The target is a DUF2325 domain-containing protein from Bacillaceae, or possibly one domain of it.

Target sequence: MKTVLIVGGRRNKSFEKKGHEKQFRIMHHPAHVKQKKSKKYFESMIKQSDCIILYTDACSHQNMWDIRELSKSHQKPIVYPKGTGTSQALQLAREALEKKQIC

Starting minibinder: MKELSEKEADEILKEIIKAVKKFQKEYIKKGGDVNDPDIKSFFESFDFVEQLLKDGDDPKNVQNLAYSLYKNSKSPEGKKAIADIFKKWLGQ

Folding the sequences together gives this model.
């Protein structure tokens, strides 16, 4: 079972429901926090995940750079959904995970 | 938007980056306020896009990111500088 980390966006029960239908475990961190989050904090969540969905409208530029760097260093696929549709975002994650397995 | 090929997405993204860099040079040359937080955020956003493209990220995935950053930008000057490219892109 693959774990998908969602950073940013609004909390959405549909992610857990549709994630379960696709046999994904969902970890969701809404990035709208007043307190600055360290790179180490994101590293812990990324290490526990198999794929990252990043919504950039709620992230600082520093958080975006940190998450991207961690995605590369830990070899975790990252995707950037265009809209708010849960099914579309999870499909992007599935495709990214499938690409990695071919390697 | 999802119907673009990887090659088409890559070409459009390179065109966007080139336009942002041209705008940045002209903005500075004309004495634009480089300390304006909206313009700084715009330039930083597209520096990130450029880096992802250089890293060989999937152009369609980078395209989604570029669209989100453009839509959410608070810099009218920045948005205007690349609006025609997005109009062409969306008109496909």
């Amino acid at each position: 079972m693959k774990t998908v980390l969602i950073v940013g966006g609004r909390r959405n029960k549909s992610f857990e429901k549709k994630g379960h239908e696709k046999q994904f475990r969902i970890m969701h961190h809404p990035a709208h926090v007043k307190q600055k989050k360290s790179k180490k904090y994101f590293e812990s969540m990324i290490k526990q995940s198999d794929c990252i969905i990043l919504y950039t409208d709620a992230c600082s530029h520093q958080n975006m750079w940190d998450i991207r760097e961690l995605s590369k260093s830990h070899q975790k696929p990252i995707v950037y959904p265009k809209g708010t549709g849960t099914s579309q975002a999870l499909q992007l994650a599935r495709e990214a995970l499938e690409k990695k397995q071919i390697c | 938007m999802k119907e673009l090929s990887e090659k088409e997405a890559d070409e459009i993204l390179k065109e966007i980056i080139k336009a942002v860099k041209k705008f940045q040079k002209e903005y500075i040359k004309k004495g634009g306020d480089v300390n304006d937080p909206d313009i700084k955020s715009f330039f930083e956003s597209f520096d990130f896009v450029e880096q992802l493209l250089k890293d060989g990220d999937d152009p369609k995935n980078v395209q989604n990111l570029a669209y989100s950053l453009y839509k959410n930008s608070k810099s009218p000057e920045g948005k205007k500088a690349i609006a025609d490219i997005f109009k062409k892109w969306l008109g496909q």

The structures and effects below were predicted by a model, and none has been checked by experiment.

The first trial made the edit L69E in the binder's third helix, where leucine only grazed the target's T56. Predicted affinity was about the same, so the starting design remained the current lead. The glutamate hydrogen-bonded to T56 and binder N64 met target P81, but binder S41 lost its backbone hydrogen bond to target H61. The gains and the loss may have cancelled.

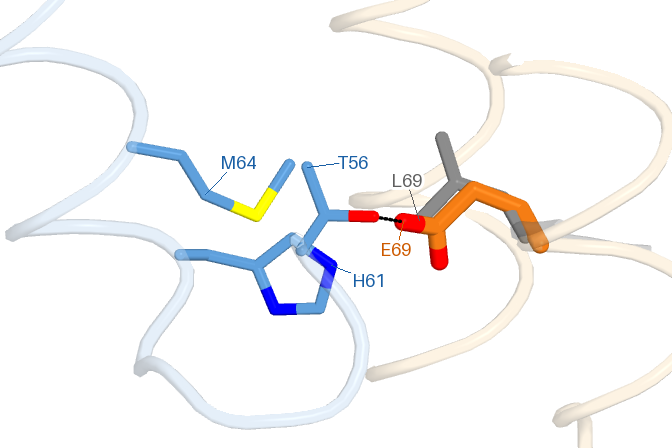
L69E near target T56, H61 and M64, with the old side chain in gray, the new one in orange and target residues in blue. The close-ups each come from a single predicted structure, whose polar contacts are dashed; only those that persist from model to model count as bonds in the text.

L69F replaced the same leucine with an aromatic ring. By the model, this design was about as likely to bind, and it was not kept. The phenylalanine rested against target T56 and M64, but the extra contact apparently added little.

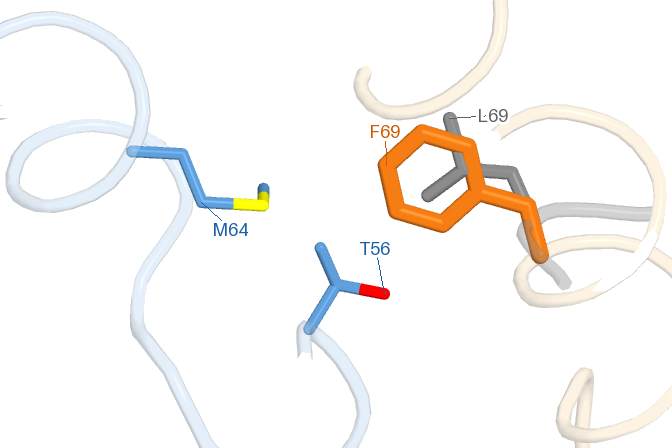
L69F beside target T56 and M64.

The next trial combined M1F, D58Y and S68D. Binder M1 had leaned on target K82, D58 had formed a salt bridge with target K99, and S68 had brushed target T56, P81 and K82. Predicted affinity was far lower, and the model could not place the binder reliably. Losing the salt bridge or pushing a charge into the interface could have been responsible, but the edits were not tested separately.

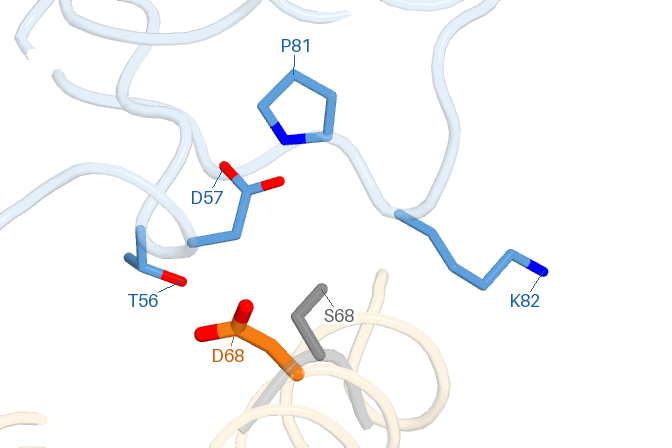
S68D laid onto the earlier design's pose, with target T56, D57, P81 and K82.

K2L changed a lysine near the binder's N-terminus that had no lasting contact with the target. Predicted affinity hardly moved, and the current lead stayed. The leucine found no steady partner either, which probably explains the result.

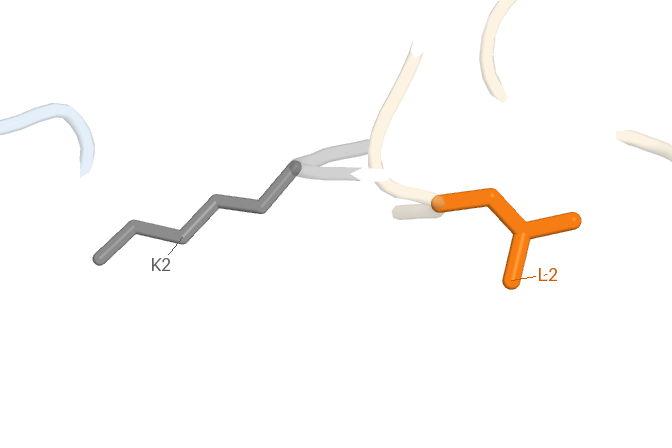
K2L, with the old binder laid onto the new pose and no target residue close enough to draw.

D47E, N61T and N72E came together. Binder D47 and N72 had only skimmed target W65 and D57, respectively, whereas N61 had hydrogen-bonded to the backbone of target I78 and Y80 and lain against V79 and Y80. The model judged the variant less likely to bind and gave it no dependable pose. N61T is the natural suspect, since a short, branched threonine may not reproduce an amide's backbone bonds, though the other edits could have contributed.

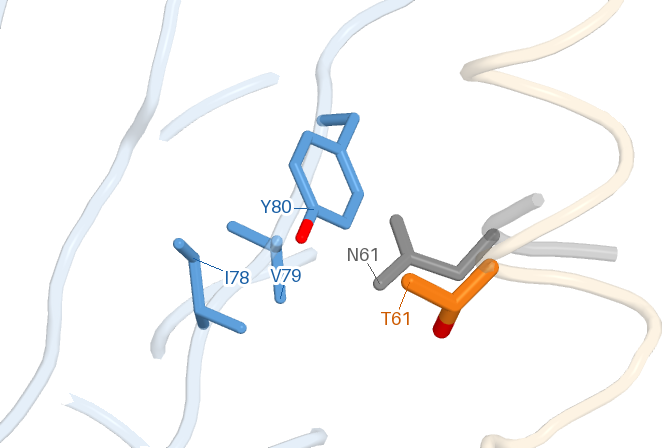
N61T beside target I78, V79 and Y80.

L52V shortened a residue in the binder's second helix that touched target R68 and Y80. Predicted affinity was higher, and this design became the current lead. Valine kept the contact with R68 but not Y80, while binder D55 settled against target K72 and binder L65 left target T56. A smaller side chain may have let the helix sit more comfortably.

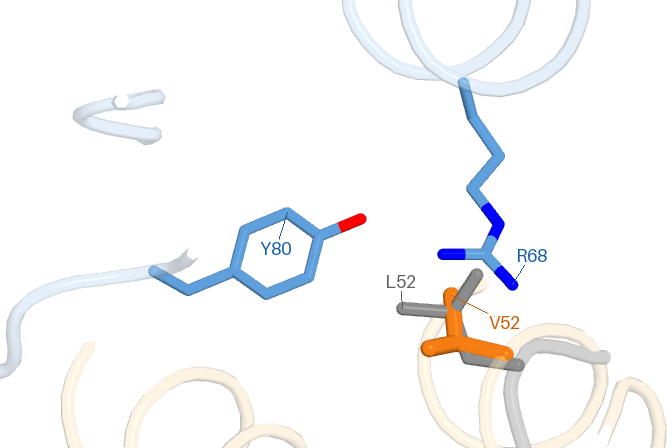
L52V with target R68 and Y80.

On that background came D47N, D57P and Y67F. Binder D47 had grazed target W65, the binder's loop residue D57 had made a salt bridge with target R68, and Y67 had rested on target K82. The result was less likely to bind, by the model. N47 still grazed W65, but proline made no steady contact and F67 scarcely reached K82. The lost charge pair is a plausible cause, although a stiffer loop or the missing tyrosine hydroxyl could also have mattered.

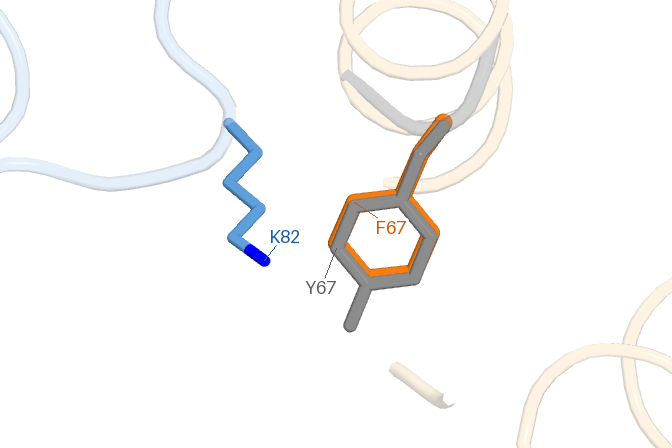
Y67F next to target K82.

Another trial joined E44R, F48L and L69K. Binder E44 had touched and hydrogen-bonded to target H61, F48 had spread across target M64, W65 and R68, and L69 had met target T56. Predicted affinity fell steeply, and no trustworthy pose emerged. The variant had both given up a central aromatic ring and added positive charges, and either might have disrupted the fit.

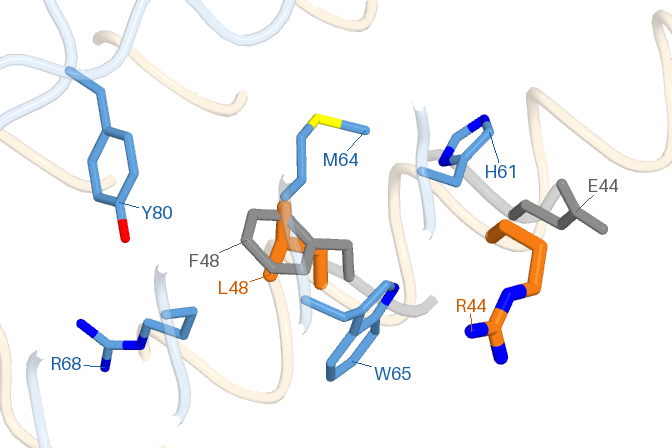
F48L and E44R with target H61, M64, W65, R68 and Y80.

M1P replaced the binder's first residue, which lay against target K82. The model found this design more likely to bind, making it the current lead. Proline had no lasting target contact, and binder E44 lost its hydrogen bond to target H61, so the contacts do not explain the gain.

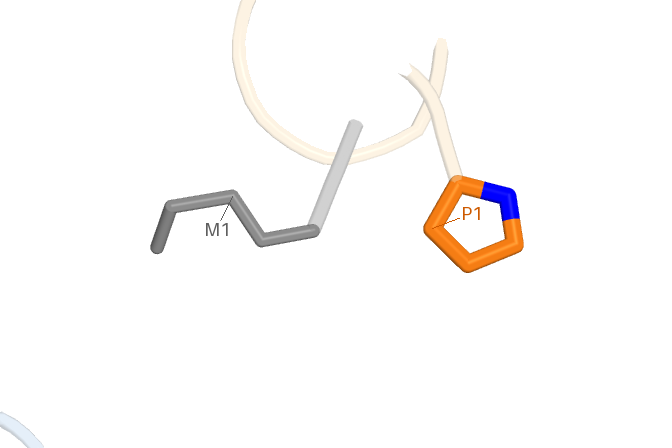
M1P, with the old binder laid onto the new pose and no target residue near enough to show.

I12A, E50D and D55E followed. Of these binder positions, only D55 had engaged the target steadily, lying against R68 and K72 and forming salt bridges with both. Predicted affinity was essentially unchanged, and the edits were dropped. E55 preserved both bridges, while A12 and D50 remained uninvolved, suggesting that position 55 could accept either acidic side chain.

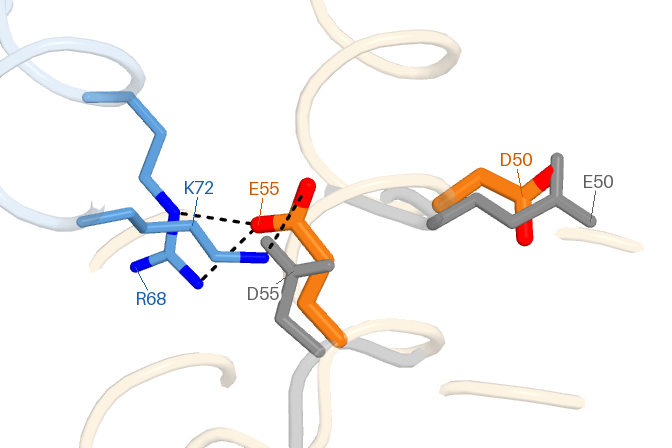
D55E and E50D with target R68 and K72.

E44M exchanged a second-helix glutamate that rested on target H61. The variant was about as likely to bind, by the model, and the current lead held. Methionine touched the same histidine, so that contact seemed not to need a charge.

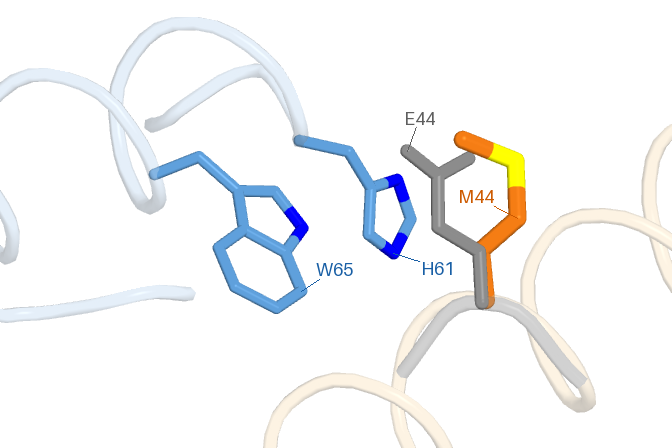
E44M near target H61 and W65.

The next trial combined I12L, E44M and L69E. Binder I12, in the first helix, had no steady target contact, E44 touched target H61, and L69 now lay against target T56 and M64. Predicted affinity rose, and all three edits passed into the current lead. M44 stayed on H61, E69 hydrogen-bonded to T56 and L12 made no lasting contact, while binder Y67 left target K82. E44M and L69E had each been neutral alone, the latter in the starting design. The gain may therefore reflect their combination or an effect of L12 within the binder.

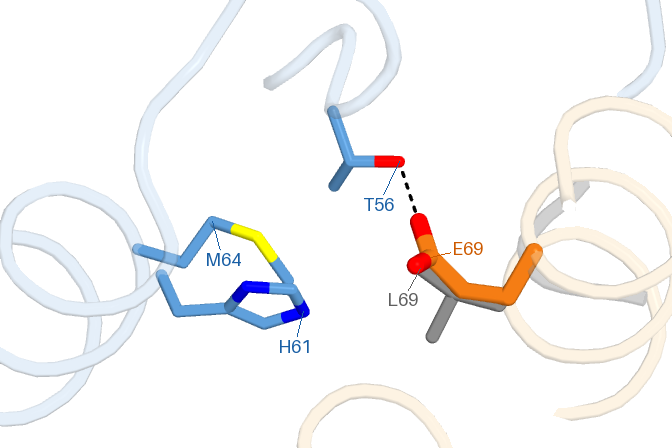
L69E with target T56, H61 and M64.

F48M altered the second-helix phenylalanine, which by now touched target M64, W65, R68 and Y80. Predicted affinity was lower. Methionine reached only M64 and W65, and binder S45 lost its backbone hydrogen bond to target H61. New polar contacts elsewhere, including a salt bridge from binder E3 to target K82, did not compensate. A narrow, flexible chain probably covered this patch less well than a broad ring.

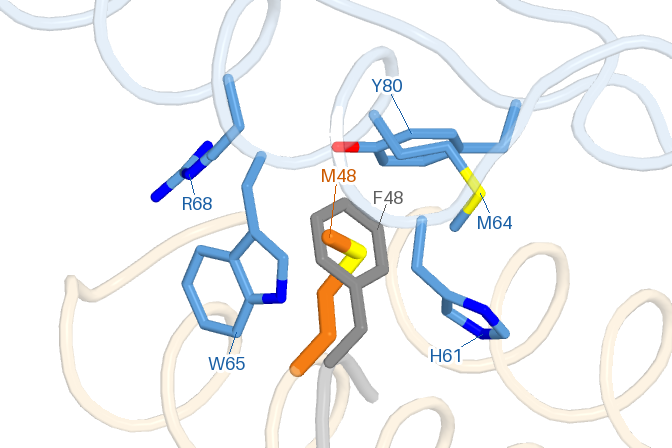
F48M among target H61, M64, W65, R68 and Y80.

F48L put leucine in place of that same ring, this time with no accompanying edits. By the model, the design was far less likely to bind. Leucine held on to target W65 alone. Although some polar contacts formed elsewhere, binder S41 and S45 lost their backbone bonds to target H61, and binder D57 lost its bridge to target R68. Hydrophobicity alone seemed insufficient here, since the less of the patch a side chain spanned, the lower the predicted affinity.

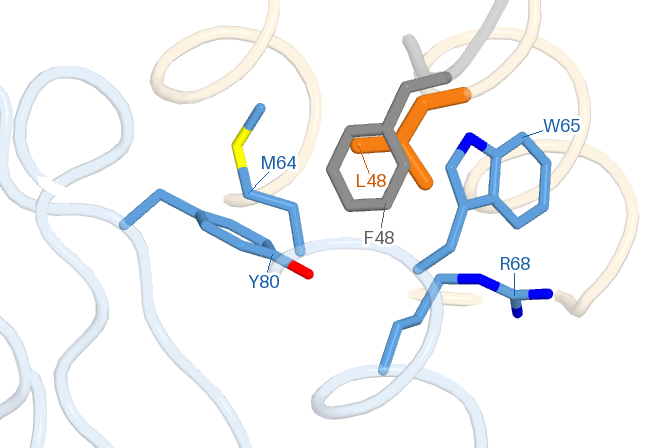
F48L with target M64, W65, R68 and Y80.

N72R lengthened a third-helix residue that only brushed the target's D57. Predicted affinity stayed level, and the edit was not carried forward. Arginine lay against that aspartate and hydrogen-bonded to target H61 and the backbone of target T56, while binder D55 regained a salt bridge with target K72. The cost of immobilizing and desolvating a long, charged side chain may have offset these additions.

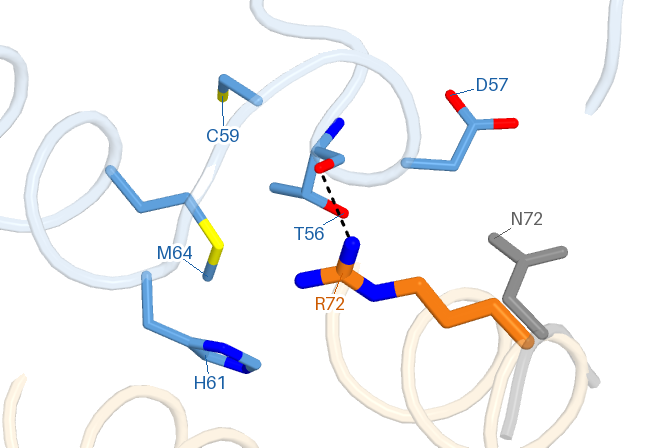
N72R near target T56, D57, C59, H61 and M64.

D47S, N64S and E69D each shortened a binder side chain. D47 had skimmed target W65, N64 had hydrogen-bonded to the backbone of target Y80 while touching Y80, P81 and K82, and E69 had bonded to target T56. Predicted affinity was much lower. S47 still skimmed W65, and S64 kept the backbone bond but otherwise met only K82. D69 hardly reached T56, and binder S41 and S45 lost their hydrogen bonds to target H61. Despite new contacts from binder L65 and N72, reduced reach at positions 64 and 69 may have unsettled the interface, though no single edit can be blamed.

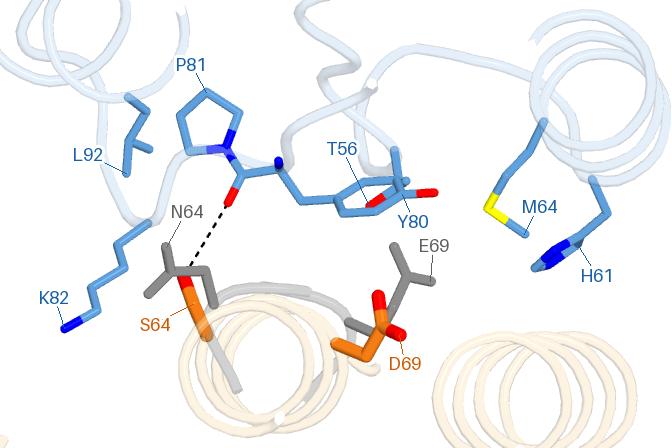
N64S and E69D with target residues including T56, H61, Y80, P81 and K82.

S41D was tried together with two reversions, M44E and E69L. Binder S41 had made a backbone hydrogen bond to target H61, M44 had rested on that histidine, and E69 had bonded to target T56. The model rated this variant less likely to bind, and the current lead stood. All three new residues touched the same partners, and binder D55 gained a bridge to target K72, but both hydrogen bonds were gone. Their loss could account for the decline, though S41D cannot be separated from the reversions.

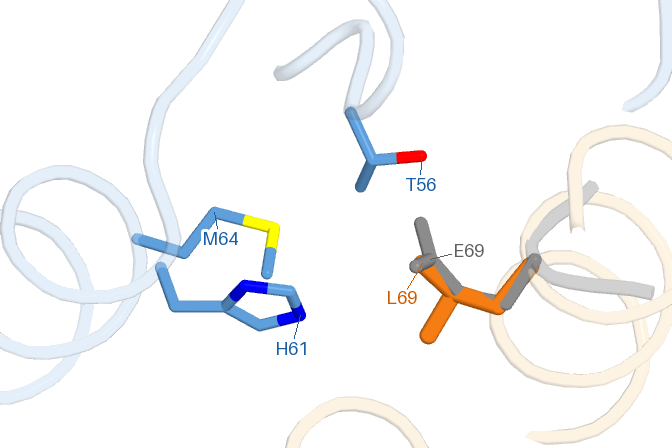
E69L beside target T56, H61 and M64.

The best design overall carried M1P, I12L, E44M, L52V and E69 from the edit L69E. Its predicted affinity was far higher than that of the starting design, and its interface was modelled with confidence.

Final sequence: PKELSEKEADELLKEIIKAVKKFQKEYIKKGGDVNDPDIKSFFMSFDFVEQVLKDGDDPKNVQNLAYSEYKNSKSPEGKKAIADIFKKWLGQ

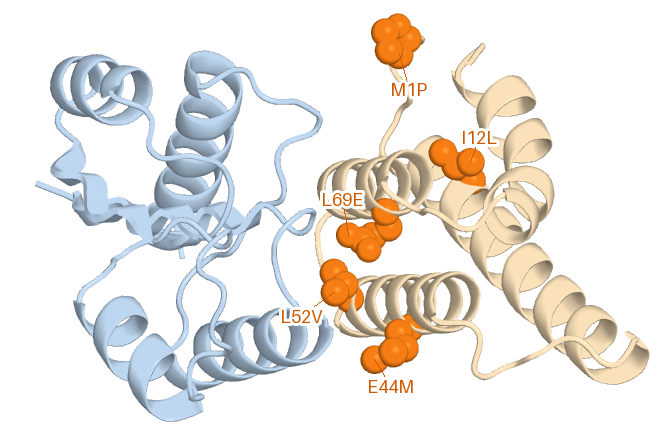
The whole final complex, with the target in pale blue, the binder in pale orange and side chains that differ from the start as orange spheres.

Against this target, the predictions favored a binder with phenylalanine at position 48, its ring spanning target M64, W65, R68 and Y80, and a compact valine nearby at 52. Acidic binder residues at 55, 57 and 58 faced the target's basic R68, K72 and K99. Binder asparagines at 61 and 64 bonded to the target backbone at I78 and Y80, and serines at 41 and 45 held target H61. These polar positions look worth preserving, though the evidence for them came from contacts and combined edits.

The model also preferred proline at the binder's first position, for no evident reason, and favored L12, M44 and a hydrogen-bonding E69 as a group. Extra contacts from binder F69 or R72 brought no clear benefit. Above all, the predictions argued against replacing the ring at 48 with methionine or leucine. They also disfavored combinations that removed the binder's loop acids, replaced its backbone-binding asparagines or cost the serines their hydrogen bonds to target H61.